Biochemist: The target is a polymerase nucleotidyl transferase domain-containing protein from Sulfolobales: MEDVISKRERERRKVIEIVRSYANSLKGKYTVFLIGSYARGDFNVWSDIDVLLIGDFQGNLLERLLRLDFPPGFEVIPLTENEFDKAIKKNKPIIWDVKNKGIVLRDDLNICKKYANTIQCVNPS

The starting antibody Fv is: VH: QVQLQQWGAGLLKPSETLSLTCAVYGGSVVDDIWSWIRQPPGKGLEWIGEITYDGDTDYNPSLKSRVTMSVDTSKNQFSLKVSSVTAADTAVYFCARNSNSVAGMDVWGKGTTVTVSS VL: QSVLTQPPSASGTPGQRVSISCSGSSSLAGLLGVWWYQQLPGTAPKLLIFQNNKRPSGVPDRFSGSKSGTSASLAISGLRSEDEADYYCAAYDYSLDLWVFGTGTKVTVL

The two are predicted to dock like this:
């Protein structure tokens, strides 16, 4: 008989693989983190899937989101590398999420090596 | 734990410069990010900006042209100046710590009431 | 500029549950993380909830938070007279690089 802990870990793992699939389908160079409650494991049935997407974006945040085709239930924050660099230097809230069990799913920009002194990247696969 | 004490002149005339100081006790200005927030009488909270110990600032765009923040690491203090004040700058001004542990403003000063005469 | 909209007021009797909503505009596409502050009359705001549902040390567990999409909620269970205060949500706007506070909700204990 499966306990509650095993069911939650399987759900978390399913979400990780779903996000990994979308991350790998993106054309171009990106670094992708799964963050938030699914990354930490403290999600509930109402939780969004929170994704930090770093890439060569143009325009404001809304214009970037309109060009991305993530399904419903995803909360995507599309930052340029310069915006991420500023977020690191200023410890913006999204960096708290990256540091607190953020999961790197794709790292074309070598963010994990560049910021090894600030963040510890984890990829469970 | 960390406590903030703030002070500054509370009564100003139009066109004067508002100047407030916040002292950090039980911690160091080099460890966190330091913010100023204001609240006009009977109104909500407005974030003014933040500063790190090396002098790097971010200001609310609506106030940016009039706002200057500074840090004095030797005194463990940070400060706010708002130039060319008007009656619209009448508010309670709070300093706050934007801490790494919650990535947000978790420790607040008690506030300084600033009144700009008409 | 981004706006976090809250109902202007909410009320309940002692022991009841009160919920306060916080909704982002389209310029905030998603509320990645929401903070909640309590402001008792004549005092500085106090952090109740960070990152949607986390409580700092010393905050009673009758305060809880949640988020779904562009909407967040603070719930106060077991309402007490000392909960009569103004409540503000807050979030970071990544496109403008500023903190945005909600419009505020006055909670009255009847």
């Amino acid at each position: 008989m499966e306990d509650v802990i095993s069911k939650r870990e399987r759900e978390r793992r399913k979400v990780i693989e779903i996000v990994r699939s979308y991350a790998n389908s993106l054309k171009g160079k990106y670094t992708v983190f799964l963050i938030g409650s699914y990354a930490r494991g403290d999600f509930n049935v109402w939780s969004d899937i929170d994704v930090l997407l770093i890439g060569d974006f143009q325009g404001n945040l809304l214009e970037r989101l309109l060009r991305l085709d993530f399904p419903p239930g995803f909360e995507v924050i599309p930052l340029t590398e310069n915006e991420f660099d500023k977020a690191i230097k200023k410890n913006k809230p999204i960096i708290w999420d990256v540091k607190n069990k953020g999961i790197v799913l794709r790292d074309d920009l070598n963010i994990c090596k560049k910021y090894a002194n600030t963040i510890q990247c984890v990829n469970p696969s | 734990q960390v406590q903030l004490q703030q002070w500054g002149a509370g009564l100003l005339k139009p066109s004067e410069t508002l100047s407030l100081t916040c002292a950090v006790y039980g911690g160091s200005v080099v460890d966190d990010i330091w913010s100023w927030i204001r609240q006009p009488p009977g109104k909500g909270l407005e974030w003014i900006g933040e500063i790190t110990y090396d002098g790097d600032t971010d200001y609310n765009p609506s106030l940016k042209s009039r706002v200057t923040m500074s840090v004095d690491t030797s005194k463990n203090q940070f400060s706010l100046k708002v130039s060319s004040v008007t009656a619209a700058d009448t508010a309670v001004y709070f300093c706050a710590r934007n801490s790494n542990s919650v990535a947000g403003m978790d420790v607040w000063g008690k506030g300084t009431t600033v009144t700009v005469s008409s | 500029q981004s706006v976090l909209t809250q109902p202007p007021s909410a009320s309940g009797t002692p022991g009841q549950r009160v919920s306060i909503s916080c909704s982002g505009s389209s310029s905030l596409a998603g509320l990645l993380g929401v903070w909640w502050y309590q402001q008792l009359p004549g005092t500085a705001p106090k952090l109740l909830i960070f990152q949607n549902n986390k409580r700092p040390s010393g905050v009673p567990d009758r305060f809880s938070g949640s988020k779904s999409g562009t909407s967040a909620s603070l719930a106060i269970s077991g309402l007490r007279s000392e909960d009569e205060a103004d409540y503000y949500c807050a979030a970071y706007d990544y496109s403008l690089d500023l903190w945005v506070f909600g419009t505020g909700t006055k909670v009255t204990v009847l």

Structural biologist: All structures and outcomes here are computed predictions, with nothing measured in a lab.

Biochemist: Numbering each chain sequentially, with H: and L: for the heavy and light chains and no prefix for the target, what does L:Y94H do in CDR-L3?

Structural biologist: It gives a poorer predicted binder than the start, which remains our reference. Tyrosine rests against I77, K92 and I94 and hydrogen-bonds to the I94 backbone. Histidine still meets both isoleucines but loses that bond and the K92 contact, which may explain the drop. Nearby salt bridges also rearrange.

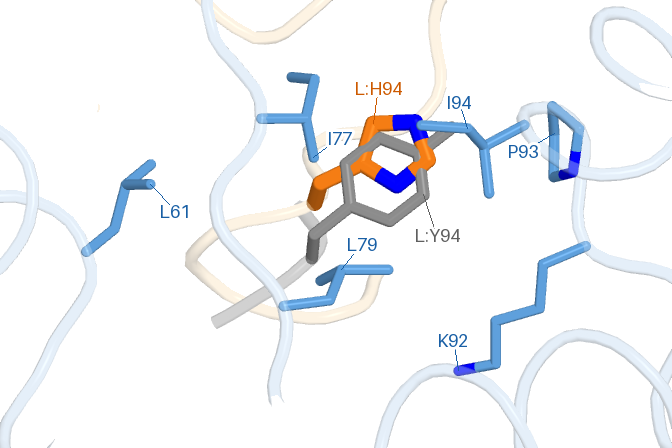
L:Y94H near I77, K92 and I94, with the old side chain gray, the new one orange and target residues blue. In every panel, a dashed line is a polar contact in that particular model; some don't hold up in repeat predictions, and the text doesn't count them.

Biochemist: And next door, L:S95F?

Structural biologist: That is a far poorer predicted binder. Serine only grazes L61, while phenylalanine presses against it. Elsewhere, the L:G69 backbone bond to D48 disappears and L:D97 switches from K86 to K92, so the bulk may disturb the wider fit.

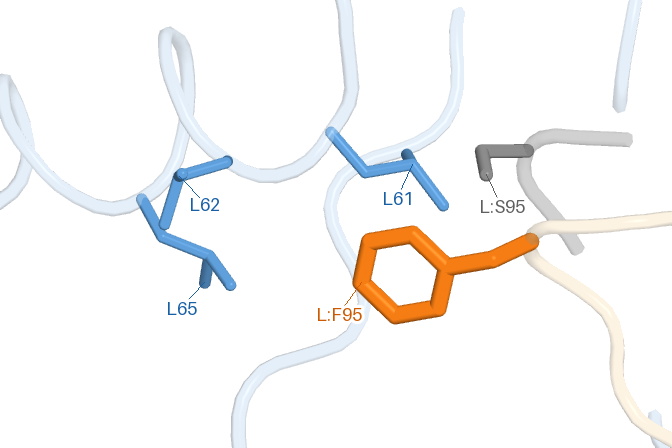
L:S95F beside L61, L62 and L65.

Biochemist: What about L:L31W in CDR-L1?

Structural biologist: Predicted binding is about the same, so the reference stays. Leucine just brushes E75, and tryptophan finds no lasting partner. Contacts gained elsewhere, H:I33 with N91 and L:S68 with the W46 backbone, bring no clear benefit.

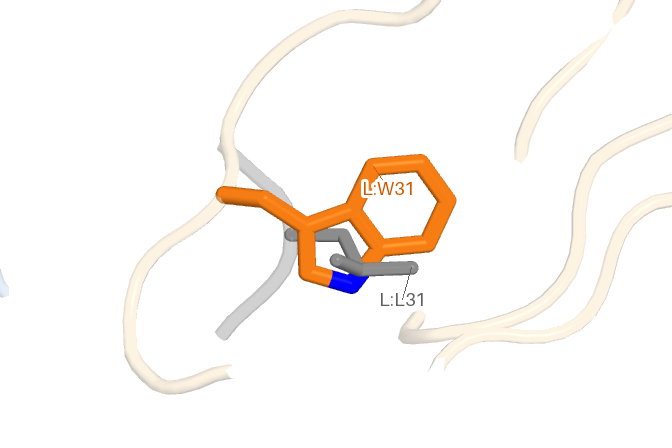
L:L31W, with no target residue close enough to draw.

Biochemist: How does H:T52E fare in CDR-H2?

Structural biologist: It makes a much poorer predicted binder. A faint touch on K90 becomes a salt bridge, so the contacts don't explain the result. Possibly another carboxylate is unwelcome in an already acidic loop.

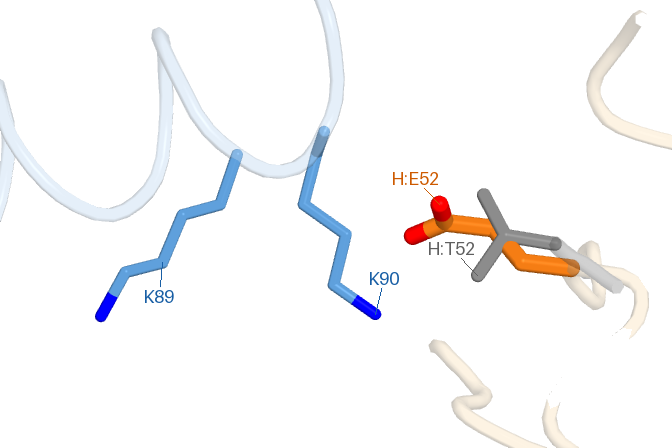
H:T52E near K89 and K90.

Biochemist: The next round is L:W99M, in CDR-L3. What happens?

Structural biologist: The variant is a far poorer predicted binder. Tryptophan lies against P93, and with methionine the antibody cannot be placed reliably on the target. Aromatic faces stack well on proline rings, and a flexible chain probably cannot supply that support.

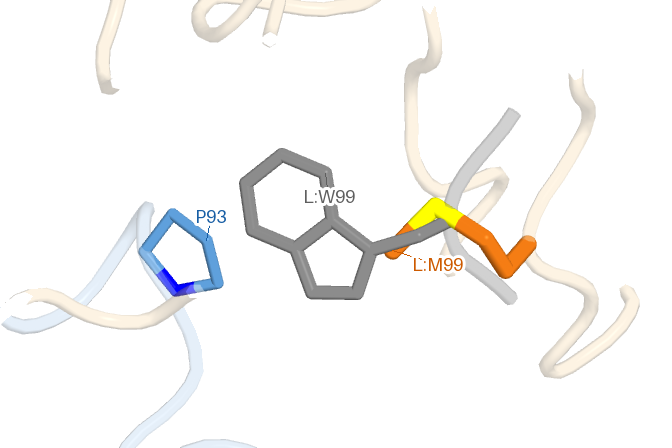
L:W99M next to P93.

Biochemist: And L:Y92V, in the same loop?

Structural biologist: Again, a much poorer predicted binder. Tyrosine sits against K92 and P93 and hydrogen-bonds to K92. With valine, the binding geometry becomes uncertain. The missing ring, the missing hydroxyl or both could be responsible.

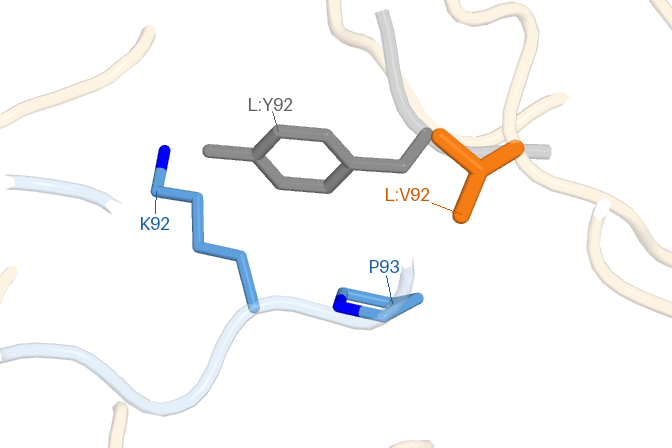
L:Y92V beside K92 and P93.

Biochemist: What does H:V102W do in CDR-H3?

Structural biologist: A far poorer predicted binder results. Valine has no consistent target contact, yet tryptophan leaves no trustworthy arrangement of the complex. The large ring may crowd the interface or reshape a loop whose neighboring residues meet W96.

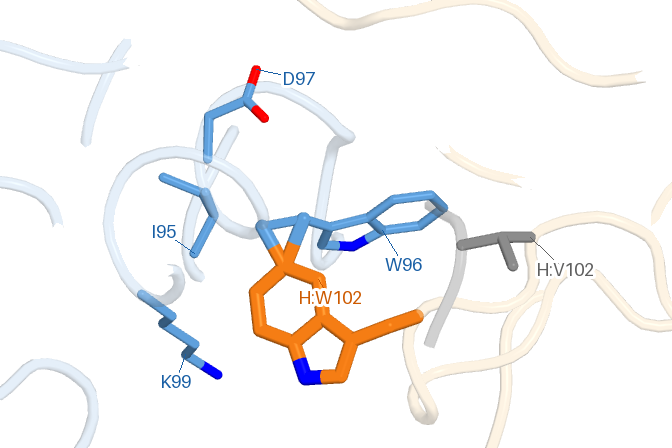
H:V102W near I95, W96, D97 and K99.

Biochemist: How about L:L32W in CDR-L1?

Structural biologist: It is a comparable predicted binder and isn't kept. Leucine contacts D50 and I94, and tryptophan extends that to I35 and I77. This largely hydrophobic patch seems to have room for a ring without rewarding it.

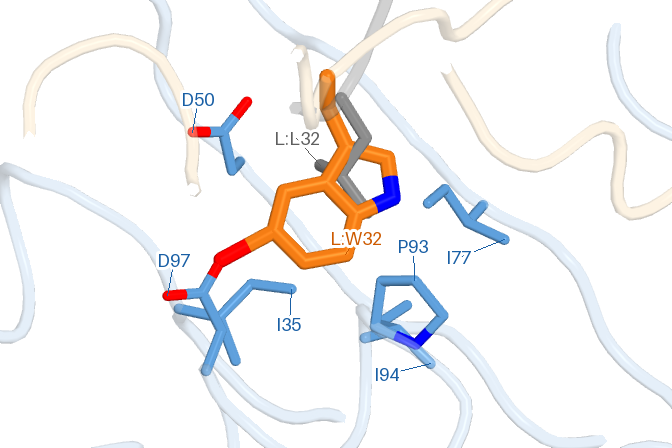
L:L32W among I35, D50, I77 and I94.

Biochemist: Back in CDR-H2, what comes of H:D58L?

Structural biologist: This mutation yields a much poorer predicted binder. Aspartate forms salt bridges with K86, K90 and K92, whereas the leucine variant has no dependable placement. Leucine cannot pair with those charges, which suggests the lysine cluster needs an acidic partner here.

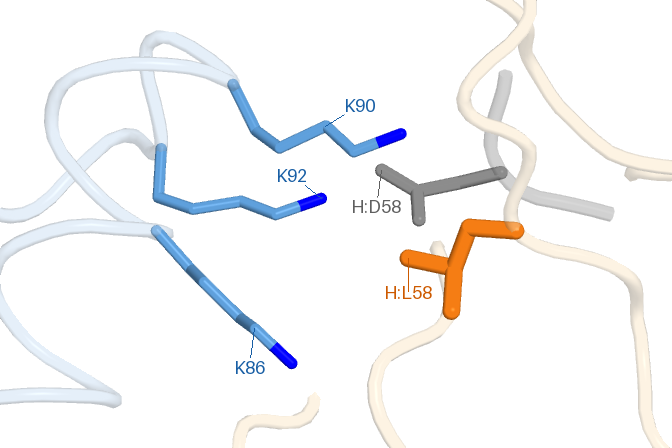
H:D58L facing K86, K90 and K92.

Biochemist: And L:Y94I in CDR-L3?

Structural biologist: Against the reference, it is a far poorer predicted binder. Isoleucine touches L79 but gives up tyrosine's contacts with I77, K92 and I94, including the backbone hydrogen bond. New contacts from L:Q51 to D97 and L:S95 to L61 don't compensate. Since histidine costs less, a flat ring probably preserves part of the fit.

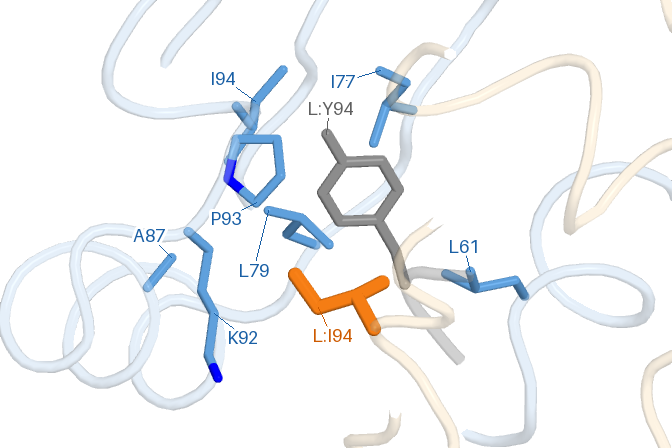
L:Y94I near I77, L79, K92 and I94.

Biochemist: What is the effect of L:A29V in CDR-L1?

Structural biologist: It too is a much poorer predicted binder. Alanine lightly touches L61 and L65, and with valine the docking is no longer clear. A branched side chain may not fit, either against those leucines or within its own loop.

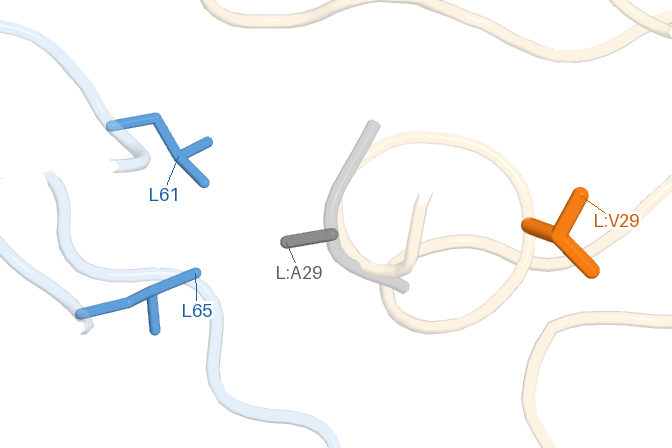
L:A29V laid onto the earlier design's pose, near L61 and L65.

Biochemist: How does L:S95G turn out in CDR-L3?

Structural biologist: It is a better predicted binder and becomes the reference. Glycine skims L61 just as serine does, while H:I33 gains contact with N91. The local contacts don't explain the gain. Given the phenylalanine result, minimal bulk or extra backbone freedom may help the loop settle.

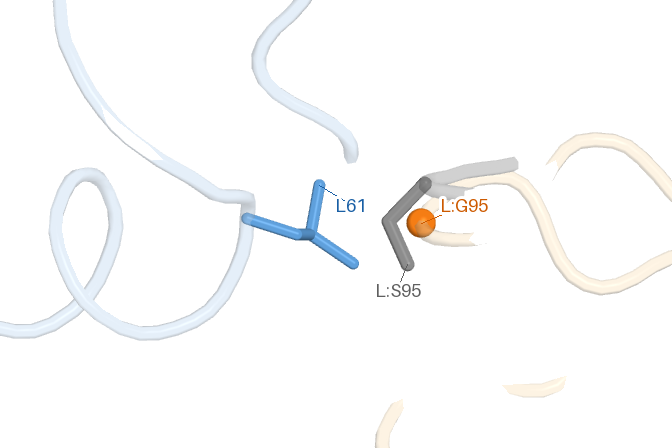
L:S95G beside L61.

Biochemist: On that background, what about L:K54F in CDR-L2?

Structural biologist: This round gives a better predicted binder, so the mutation joins the reference. Lysine forms a salt bridge with D42 but also sits near the positive R40. Phenylalanine instead lies against R40 and W96. Relieving repulsion and adding aromatic packing plausibly outweigh losing the D42 bridge, along with one between L:K67 and E75.

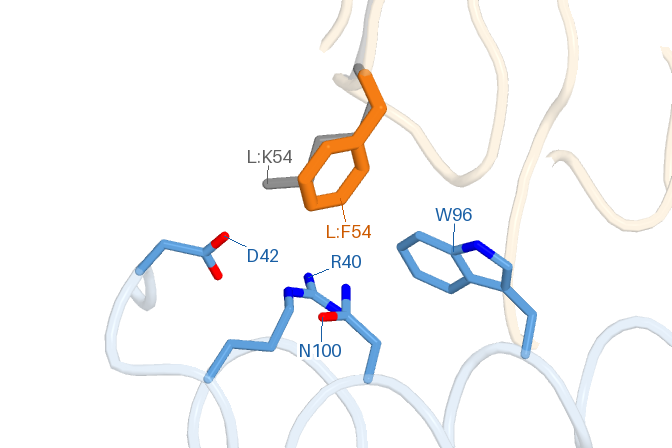
L:K54F near R40, D42 and W96.

Biochemist: And adding H:I33V in CDR-H1?

Structural biologist: The result is a better predicted binder, and it is kept. Valine retains isoleucine's contacts with K90 and N91. H:N98 gains a backbone hydrogen bond to N91, while H:N100 loses its hydrogen bond there and H:D58 loses its bridge to K92. The smaller side chain may let the loops sit more comfortably, though this mixed exchange doesn't establish why.

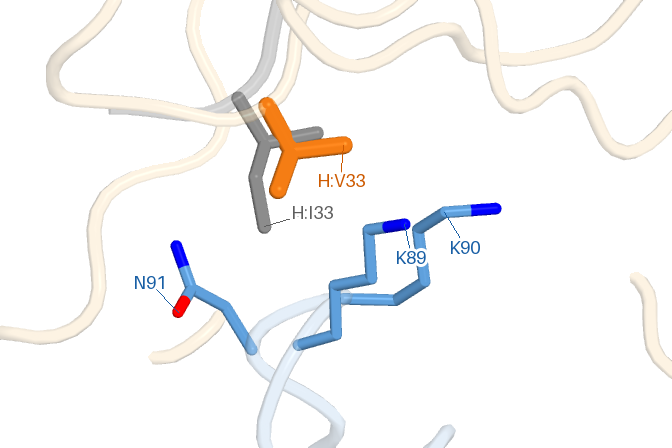
H:I33V beside K89, K90 and N91.

Biochemist: Which design is best overall?

Structural biologist: The one carrying L:S95G, L:K54F and H:I33V, a far better predicted binder than the start, with a confidently modelled interface: VH: QVQLQQWGAGLLKPSETLSLTCAVYGGSVVDDVWSWIRQPPGKGLEWIGEITYDGDTDYNPSLKSRVTMSVDTSKNQFSLKVSSVTAADTAVYFCARNSNSVAGMDVWGKGTTVTVSS VL: QSVLTQPPSASGTPGQRVSISCSGSSSLAGLLGVWWYQQLPGTAPKLLIFQNNFRPSGVPDRFSGSKSGTSASLAISGLRSEDEADYYCAAYDYGLDLWVFGTGTKVTVL

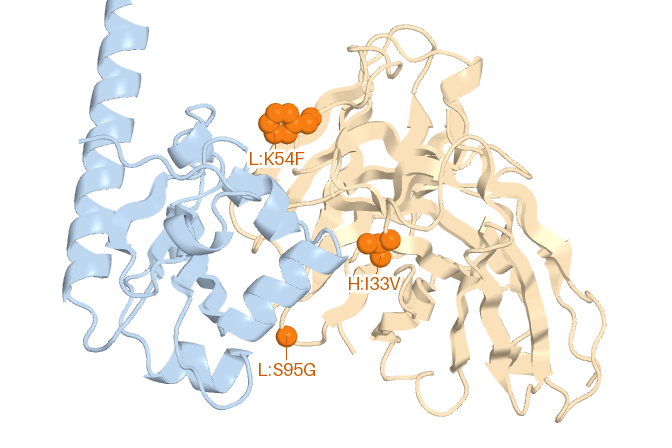
The final complex, with the target pale blue, the binder pale orange and side chains that differ from the start as orange spheres.

Biochemist: So what does this target want from a binder?

Structural biologist: The predictions favor aromatic side chains around the stretch from K92 to W96. L:Y92 and L:W99 cover P93, L:Y94 meets I77 and I94, and both tyrosines add hydrogen bonds. Beside R40 and W96, L:F54 is preferred to lysine. The target's lysines K89, K90 and K92 pair with the acidic H:E50, H:D54, H:D56 and H:D58, although only H:D58 is probed by mutation.

Around this core, the predictions favor small residues: glycine at L:95, alanine at L:29, and valine at H:33 and H:102. They argue against replacing the CDR-L3 aromatics, making H:58 hydrophobic or adding glutamate at H:52. Tryptophan at L:31 or L:32 is tolerated without benefit, and an extra contact or salt bridge does not by itself make a better predicted binder.